Antibody recognition of the RNA-binding protein KhpA

Target, bacterial KhpA: MQRRDGQRPPQRPPRRERPPIDPDLAMNRLATLVRYIAGQLVDDPDAIQVRARRRGRAVILRLSVPHDQLGKVIGREGKIARAIRTMLGIAAVRQGVHASLTIDDQIDAQPTATS

Starting antibody Fv, heavy and light variable domains: VH: QVQLKQSGAELMKPGASVKISCKATGYSLSRYAMEWVKQRPGHGLEWIGEIDLFFGILNYNEKFKGKATLTADTSSNTAYMQLSSLTSEDSAVYYCARGGYYYKGITQENYLDFWGQGTSVTVSS VL: DIQLTQSPASLSASVGETVTITCRASGNLYNDLAWYQQKQGKSPQLLVYNAKNLADGVPSRFSGSGSGTQYSLKINSLQPEDFGNYYCQHGGGYPSTFGGGTKLELK

Computed backbone of the complex, before any changes:
Amino acid sequence: MQRRDGQRPPQRPPRRERPPIDPDLAMNRLATLVRYIAGQLVDDPDAIQVRARRRGRAVILRLSVPHDQLGKVIGREGKIARAIRTMLGIAAVRQGVHASLTIDDQIDAQPTATS
Amino acid sequence: QVQLKQSGAELMKPGASVKISCKATGYSLSRYAMEWVKQRPGHGLEWIGEIDLFFGILNYNEKFKGKATLTADTSSNTAYMQLSSLTSEDSAVYYCARGGYYYKGITQENYLDFWGQGTSVTVSS
Amino acid sequence: DIQLTQSPASLSASVGETVTITCRASGNLYNDLAWYQQKQGKSPQLLVYNAKNLADGVPSRFSGSGSGTQYSLKINSLQPEDFGNYYCQHGGGYPSTFGGGTKLELK
């Protein structure tokens, strides 16, 4: 009945189809990856915002950094951003999802958890 | 207080187009997704699509691609859905509803926490 | 596409009774399931999100449960205002999907 590609630690021989991966877990893992990488590139990792949204197997991530740090994440001719997207793509395939990344300097005011 | 107010009922001829508005008050449309739902008399609820300006998302149920067009105007805090090439099968009540995800870190919660009052569209035969 | 099958489609009950409505999914929802109430002539209203969390202002006689592909909405000690239609929804899928509905009528 449960028929999805996924990463499960089976204790028995695999079934004909792999167990599904939790899409929210996949989204959280990808967001964590992006936060980690961006945190290594900017001066203050605590100033980063990583937001994620999912519908089905499509994960959309938004990385926002302070304006004066944007060049460190984009890189010359966009080389750093491409590398981040490549790593994200590889990780997304392993999680059974598709991912895209938007990088900007639109740091948001803190949204309320109850709104 | 969050409210979604939709435009009034529409009586339309086949082949025409209609544009339904959904004005949000009590929050910014740039911060939450707006989703659209169709309900025909005696039928259940059917998801049409969503517009999410925060993430730059515009998603349609495949059944409504080419039929529905979703837009939003942040200056008036109003979302719109246009239905084109109307037929009798488009006669229904249409709802806008706010996506209710909380931003606790990176966790997404998928539900519709506030709904508009509905807009009845009747397509004459 | 995830398909949701609600049962029963229609249910008659008396004030004071306890009823349970079920929602079965064609695939694992990972608790990403919501319940809505729609009274005659009104828009739907959120009752339960993430399978078991009550929305603000919803009476504690409502409760949600389930996991995987099987979910339930329970209404203890029915009140006159509880009669109407109930829908489950999986909002994390593409497309987002709703169950076919359950009409709860006064016996």
């Amino acid at each position: 009945m449960q028929r999805r590609d996924g990463q499960r630690p089976p204790q028995r021989p695999p079934r004909r189809e792999r167990p599904p991966i939790d899409p929210d877990l996949a989204m959280n893992r990808l967001a964590t990856l992006v936060r980690y990488i961006a945190g290594q590139l900017v001066d203050d990792p605590d100033a980063i915002q990583v937001r994620a949204r999912r519908r089905g197997r499509a994960v959309i991530l938004r990385l926002s950094v302070p304006h004066d740090q944007l060049g460190k994440v984009i890189g010359r001719e966009g080389k750093i951003a491409r590398a981040i997207r490549t790593m994200l793509g590889i990780a997304a395939v392993r999680q059974g999802v598709h991912a895209s990344l938007t990088i900007d300097d639109q740091i948001d005011a803190q949204p309320t958890a109850t709104s | 207080q969050v409210q979604l107010k939709q435009s009034g009922a529409e009586l339309m001829k086949p082949g025409a187009s209609v544009k339904i508005s959904c004005k949000a008050t009590g929050y910014s449309l740039s911060r939450y997704a707006m989703e659209w739902v169709k309900q025909r008399p005696g039928h259940g609820l059917e998801w049409i699509g969503e517009i999410d300006l925060f993430f730059g998302i515009l998603n349609y149920n495949e059944k409504f691609k080419g039929k529905a067009t979703l837009t939003a105007d942040t200056s008036s805090n109003t979302a719109y859905m246009q239905l084109s090439s109307l037929t009798s099968e488009d006669s229904a009540v249409y709802y806008c509803a706010r996506g209710g995800y909380y931003y606790k870190g990176i966790t997404q919660e998928n539900y519709l926490d506030f709904w508009g009052q509905g807009t009845s569209v009747t397509v004459s035969s | 596409d995830i398909q949701l099958t609600q049962s029963p489609a229609s249910l008659s009950a008396s004030v004071g009774e306890t009823v349970t409505i079920t929602c079965r999914a064609s695939g694992n929802l990972y608790n990403d399931l919501a319940w809505y109430q729609q009274k005659q002539g009104k828009s739907p209203q959120l009752l339960v999100y993430n399978a078991k969390n009550l929305a603000d202002g919803v009476p504690s006689r409502f409760s949600g449960s389930g996991s995987g592909t099987q979910y339930s909405l329970k209404i203890n000690s029915l009140q006159p205002e509880d009669f109407g239609n109930y829908y489950c929804q999986h909002g994390g899928g593409y497309p987002s999907t709703f169950g076919g509905g359950t009409k709860l009528e006064l016996k």

The site centers on an arginine-rich target strand, R51 to R55, flanked by a helix carrying D24 and M27 and by loops that include G56 and D108. Acidic antibody residues face the arginines, while aromatic ones lie against the strand and its surroundings. Antibody residues are marked heavy or light and numbered sequentially along each chain. Every structure is a model, and every binding outcome is predicted rather than measured.

1. In this binder, heavy R31N with heavy Q108W probably reduces predicted binding. In the starting design, heavy R31 forms a salt bridge with target D108, and heavy Q108 lies against target M27, R53 and R54, hydrogen bonding to the R54 backbone. Asparagine cannot keep the charge pair, a plausible cost, but the variant has no reliable pose to confirm it. The starting design remains the working design.

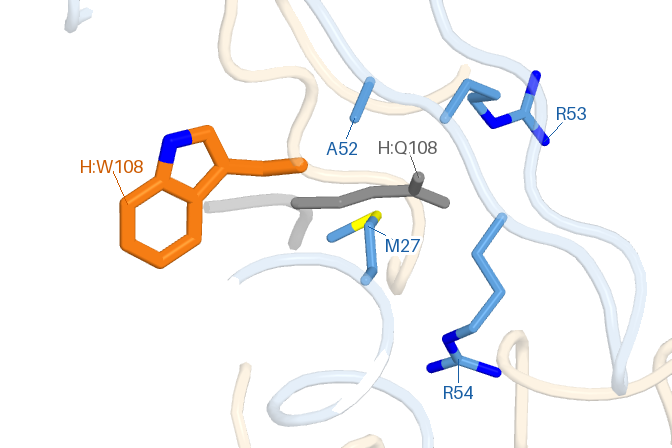
Heavy Q108W, overlaid on the earlier pose near target M27, R53 and R54, with the old side chain gray, the new one orange and target residues blue. Here and below, any dashes link polar atoms that lie close in one sampled model; the description keeps to bonds found in a majority of the models.

2. The predicted effect of heavy Y32H with heavy E50Q on binding is detrimental. Heavy Y32 only grazes the target's tail, whereas heavy E50 forms salt bridges with target R53 and R55. The new contacts are uncertain, but glutamine keeps the shape of glutamate without its charge, making neutralization the likelier cause. Neither substitution is kept.

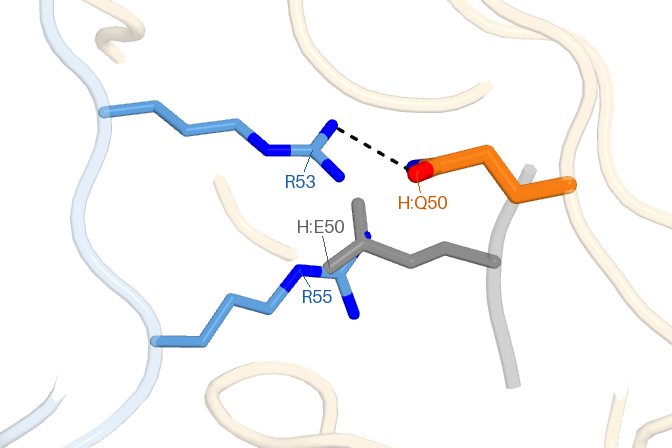
Heavy E50Q beside target R53 and R55.

3. Grafting heavy F54H and light N28M onto the working design probably loosens its predicted grip on the target. Heavy F54 rests against target R51 and R62, and light N28 has no lasting contact. The variant cannot be placed with confidence, so its contacts offer no explanation. It is set aside.

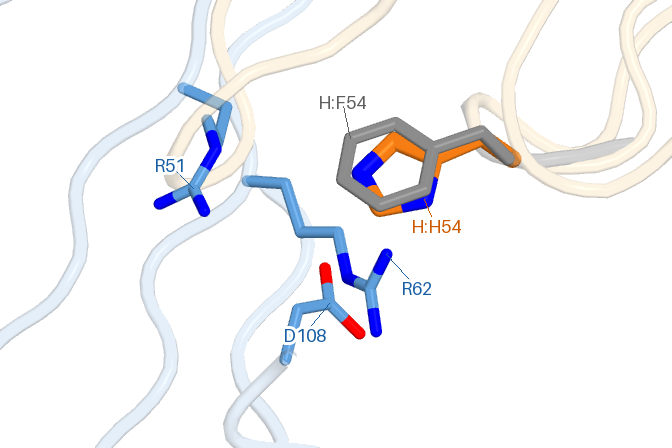
Heavy F54H, overlaid on the earlier pose near target R51, R62 and D108.

4. In this binder, heavy Y32W with heavy D52S reduces predicted binding. Heavy D52 pairs with target R53, a salt bridge that serine cannot make, while tryptophan adds bulk at a marginal contact. The pose is unresolved, and either change could contribute, though the missing charge is the simpler explanation. The working design stands.

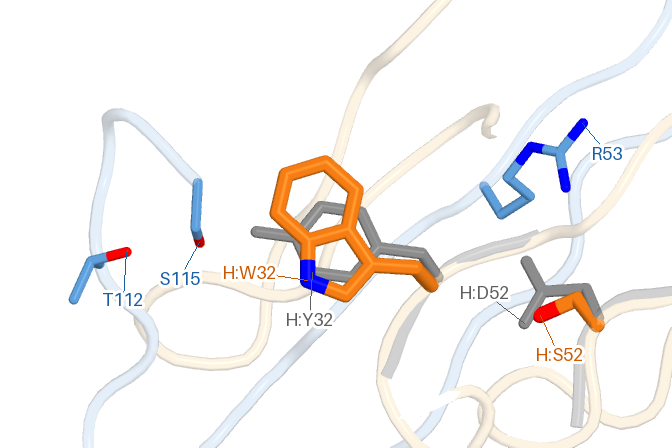
Heavy Y32W and D52S, overlaid on the earlier pose near target R53, T112 and S115.

5. The predicted effect of heavy Q108W with light G91F is strongly favorable. Heavy W108 lies against target M27 and R53 and preserves the hydrogen bond to the R54 backbone. Light G91 offered only a backbone hydrogen bond to target R55; F91 sets a ring against that arginine and bonds backbone to backbone with target G56. Aromatic faces generally suit both methionine and the flat guanidinium group of arginine.

The pose shifts: light Y30 reaches target R57 and light Y94 hydrogen bonds to target R53, while a few contacts lapse, including that of heavy W47 with target R55. Since Q108W also appears in variant 1, its partner substitution evidently matters. Both changes enter the working design.

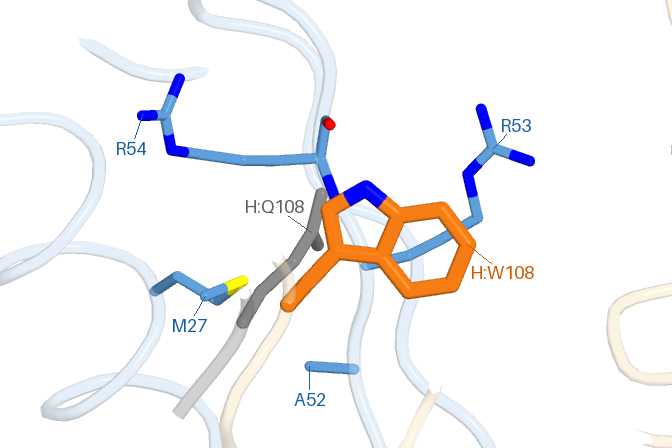
Heavy Q108W among target M27, A52, R53 and R54.

6. Grafting heavy N110V and light F91W onto the working design loosens its predicted grip. Heavy N110 hydrogen bonds to the backbone of target R54, whereas valine merely leans on target R55. Light W91 still meets R55 but, in a shifted pose, loses the backbone bond to target G56. The lost polar contacts may outweigh the added nonpolar surface, and the pair is dropped.

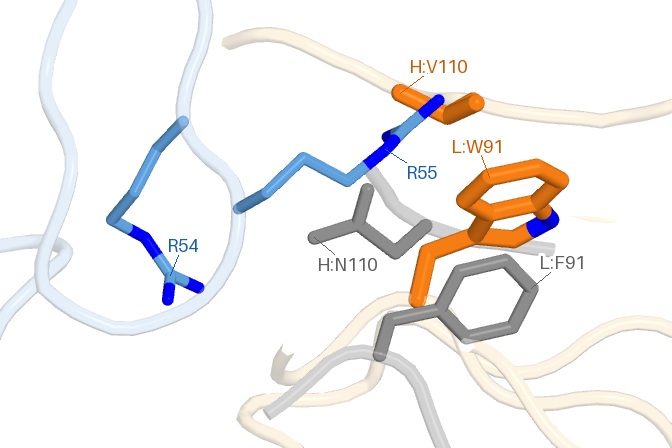
Light F91W and heavy N110V beside target R54 and R55.

7. In this binder, heavy Y102G with light F91Y sharply reduces predicted binding. Heavy Y102 only brushes target A52, and light F91 lies against target R55. No dependable pose emerges. Glycine might make the heavy loop too flexible, or the added hydroxyl might fit poorly near R55, but the contacts cannot decide this. Neither is retained.

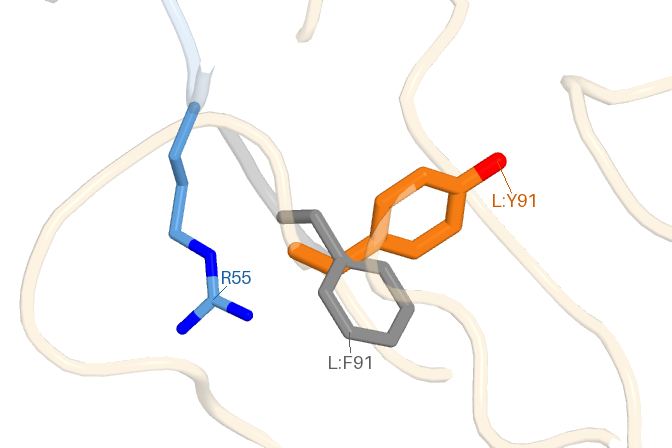
Light F91Y, overlaid on the earlier pose beside target R55.

8. The predicted effect of heavy F54R with heavy N110D is favorable. Heavy D110 exchanges the hydrogen bond to the target R54 backbone for a salt bridge with target R55. Heavy R54 gives up the ring's contacts with target R51 and R62, bonds to R62 through its backbone, and brings a like charge close to target R53. As the pose shifts, heavy R31 gains a hydrogen bond to the backbone of target Q110. The new salt bridge is the more natural source of the gain, although it is not tested alone. Both substitutions carry forward.

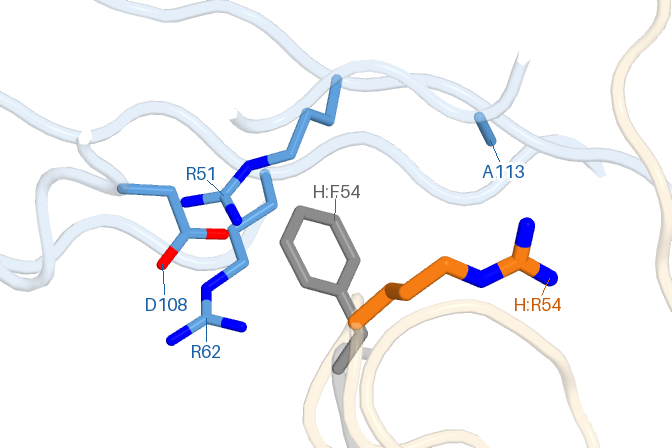
Heavy F54R near target R51, R62, D108 and A113.

9. Grafting heavy Y101L and heavy Y102W onto the working design leaves its predicted grip about the same. Heavy L101 loses the tyrosine's contact with target T114. Heavy W102, at a position that had no steady partner, spreads across target M27, A52, A113 and T114. Gain and loss may cancel, or these peripheral contacts may count for little. The working design is unchanged.

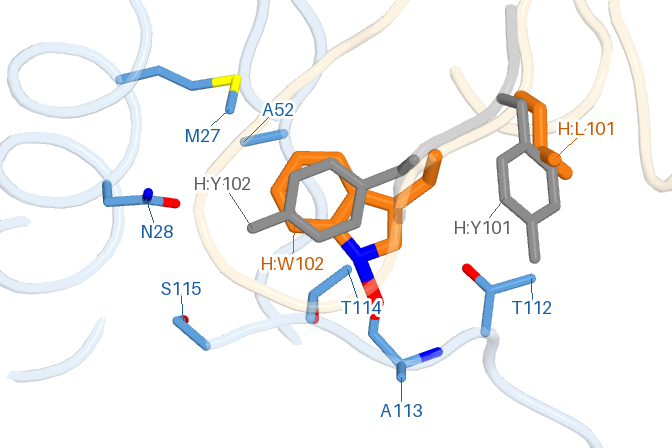
Heavy Y101L and Y102W near target M27, A52, A113 and T114.

10. In this binder, heavy R54H with heavy Y102L boosts predicted binding. Heavy H54 keeps the backbone bond to target R62, adds another to target R51, and nestles against target R51, D108 and T112. The like-charge encounter with target R53 disappears. Heavy L102 makes only glancing contact with target M27, A52 and T114. A compact, largely neutral ring plausibly suits this basic patch, but histidine here also features in variant 3, so any benefit may depend on context. Both join the working design.

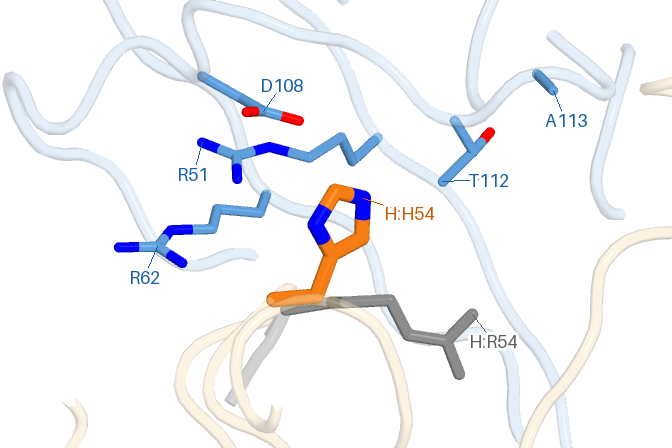
Heavy R54H among target R51, R62, D108 and T112.

11. The predicted effect of heavy H54F with heavy W108Q, both returns to starting residues, is detrimental. Heavy F54 retains only the contact with target R51. Heavy Q108 keeps the hydrogen bonds to target D24 and R54 but no longer covers target M27. Heavy R31 also loses its bond to target Q110, and heavy D110 its salt bridge with target R55. The two rings may thus help position their neighbors, and both stay.

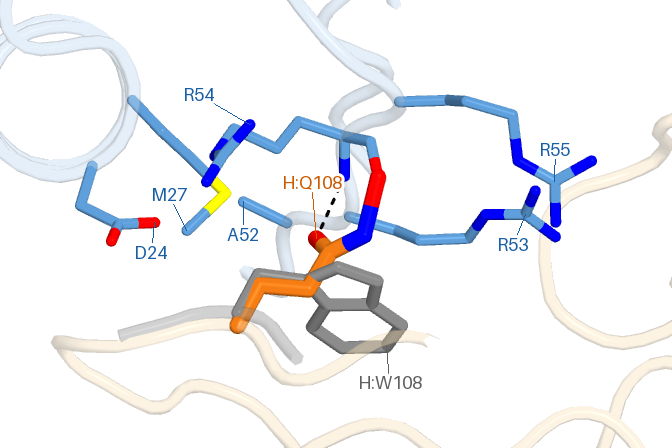
Heavy W108Q near target D24, M27, R53 and R54.

12. Grafting heavy D52E and heavy L102A onto the working design greatly loosens its predicted grip. Heavy E52 keeps the negative charge, yet scarcely touches target R53, with which aspartate formed a salt bridge. Heavy A102 loses the leucine's faint contacts. The pose moves, and heavy R31 parts from target D108 and Q110. Side-chain length appears to matter at heavy 52, though the alanine may share responsibility. The variant is discarded.

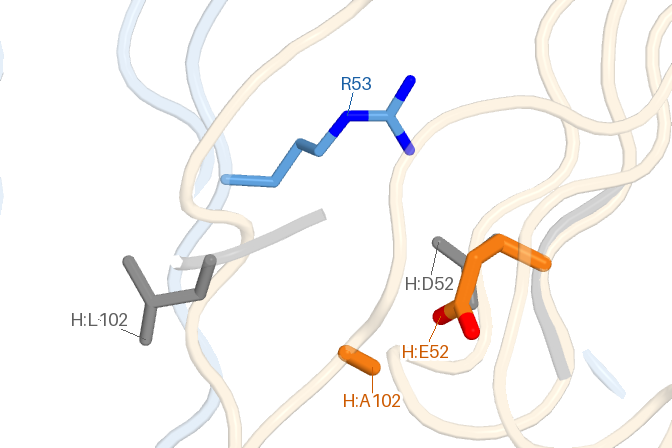
Heavy D52E and L102A with target R53, the earlier binder overlaid on the new pose.

13. In this binder, heavy R31L with heavy W108F sharply reduces predicted binding. Leucine forfeits the salt bridge with target D108 and the bond to target Q110. Heavy F108 holds none of the tryptophan's contacts with target D24, M27, R53 and R54, perhaps because it is smaller and lacks a side-chain hydrogen bond donor. In the shifted pose, light Y30 also loses its hydrogen bond to target R57. Neither change is adopted.

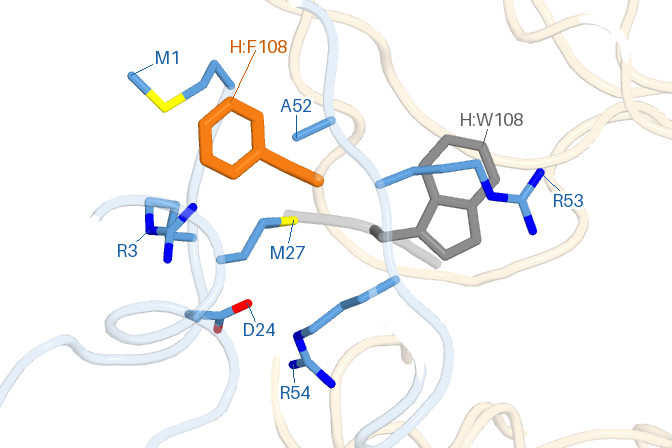
Heavy W108F near target D24, M27, R53 and R54.

14. The predicted effect of heavy W108Y with light G93L is strongly detrimental. Tyrosine can donate a hydrogen bond, but from a different position than the indole nitrogen that presumably reaches the target R54 backbone. Light G93 skims target R55 and G56, where leucine might crowd the interface or strain its own loop. Without a trustworthy pose, both explanations are tentative. The working design stands.

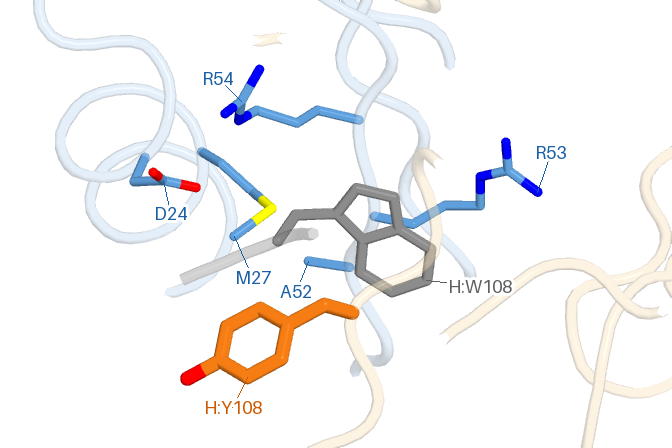
Heavy W108Y, overlaid on the earlier pose near target D24, M27, R53 and R54.

The best design overall is variant 10, which carries heavy F54H, Y102L, Q108W and N110D with light G91F. Its interface is confidently modeled, and it is predicted to bind far better than the starting design.

Final sequences: VH: QVQLKQSGAELMKPGASVKISCKATGYSLSRYAMEWVKQRPGHGLEWIGEIDLHFGILNYNEKFKGKATLTADTSSNTAYMQLSSLTSEDSAVYYCARGGYLYKGITWEDYLDFWGQGTSVTVSS VL: DIQLTQSPASLSASVGETVTITCRASGNLYNDLAWYQQKQGKSPQLLVYNAKNLADGVPSRFSGSGSGTQYSLKINSLQPEDFGNYYCQHFGGYPSTFGGGTKLELK

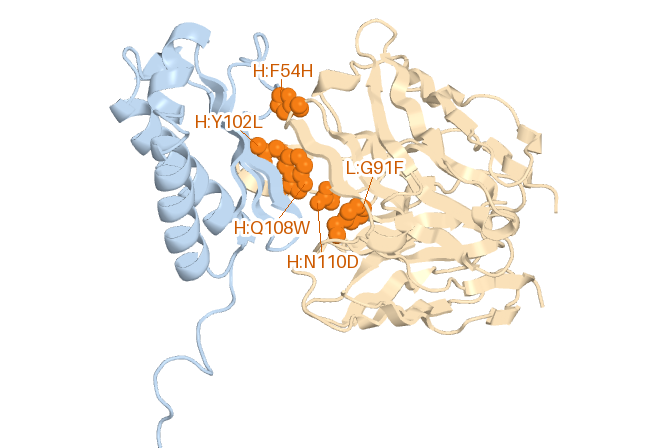
The final complex, target pale blue and binder pale orange, with side chains that differ from the start as orange spheres.

For this target, the predictions favor meeting the arginines with both negative charges and aromatic rings. Heavy E50 and D52 pair with target R53, heavy E35, E50 and D110 with target R55, and light D32 with target R54. Heavy F55, light F91 and light Y94 supply rings along the same strand. Heavy 108 is best served by tryptophan, which covers target M27 while hydrogen bonding to the R54 backbone. At the edge, the models favor arginine at heavy 31, opposite target D108, and histidine at heavy 54 in the final context.

They disfavor neutralizing heavy E50 or D52, lengthening D52, removing the charge of heavy R31, shrinking heavy W108 or 102 too far, and enlarging light F91 or G93. Because every substitution is tried with a partner, each of these preferences remains an inference.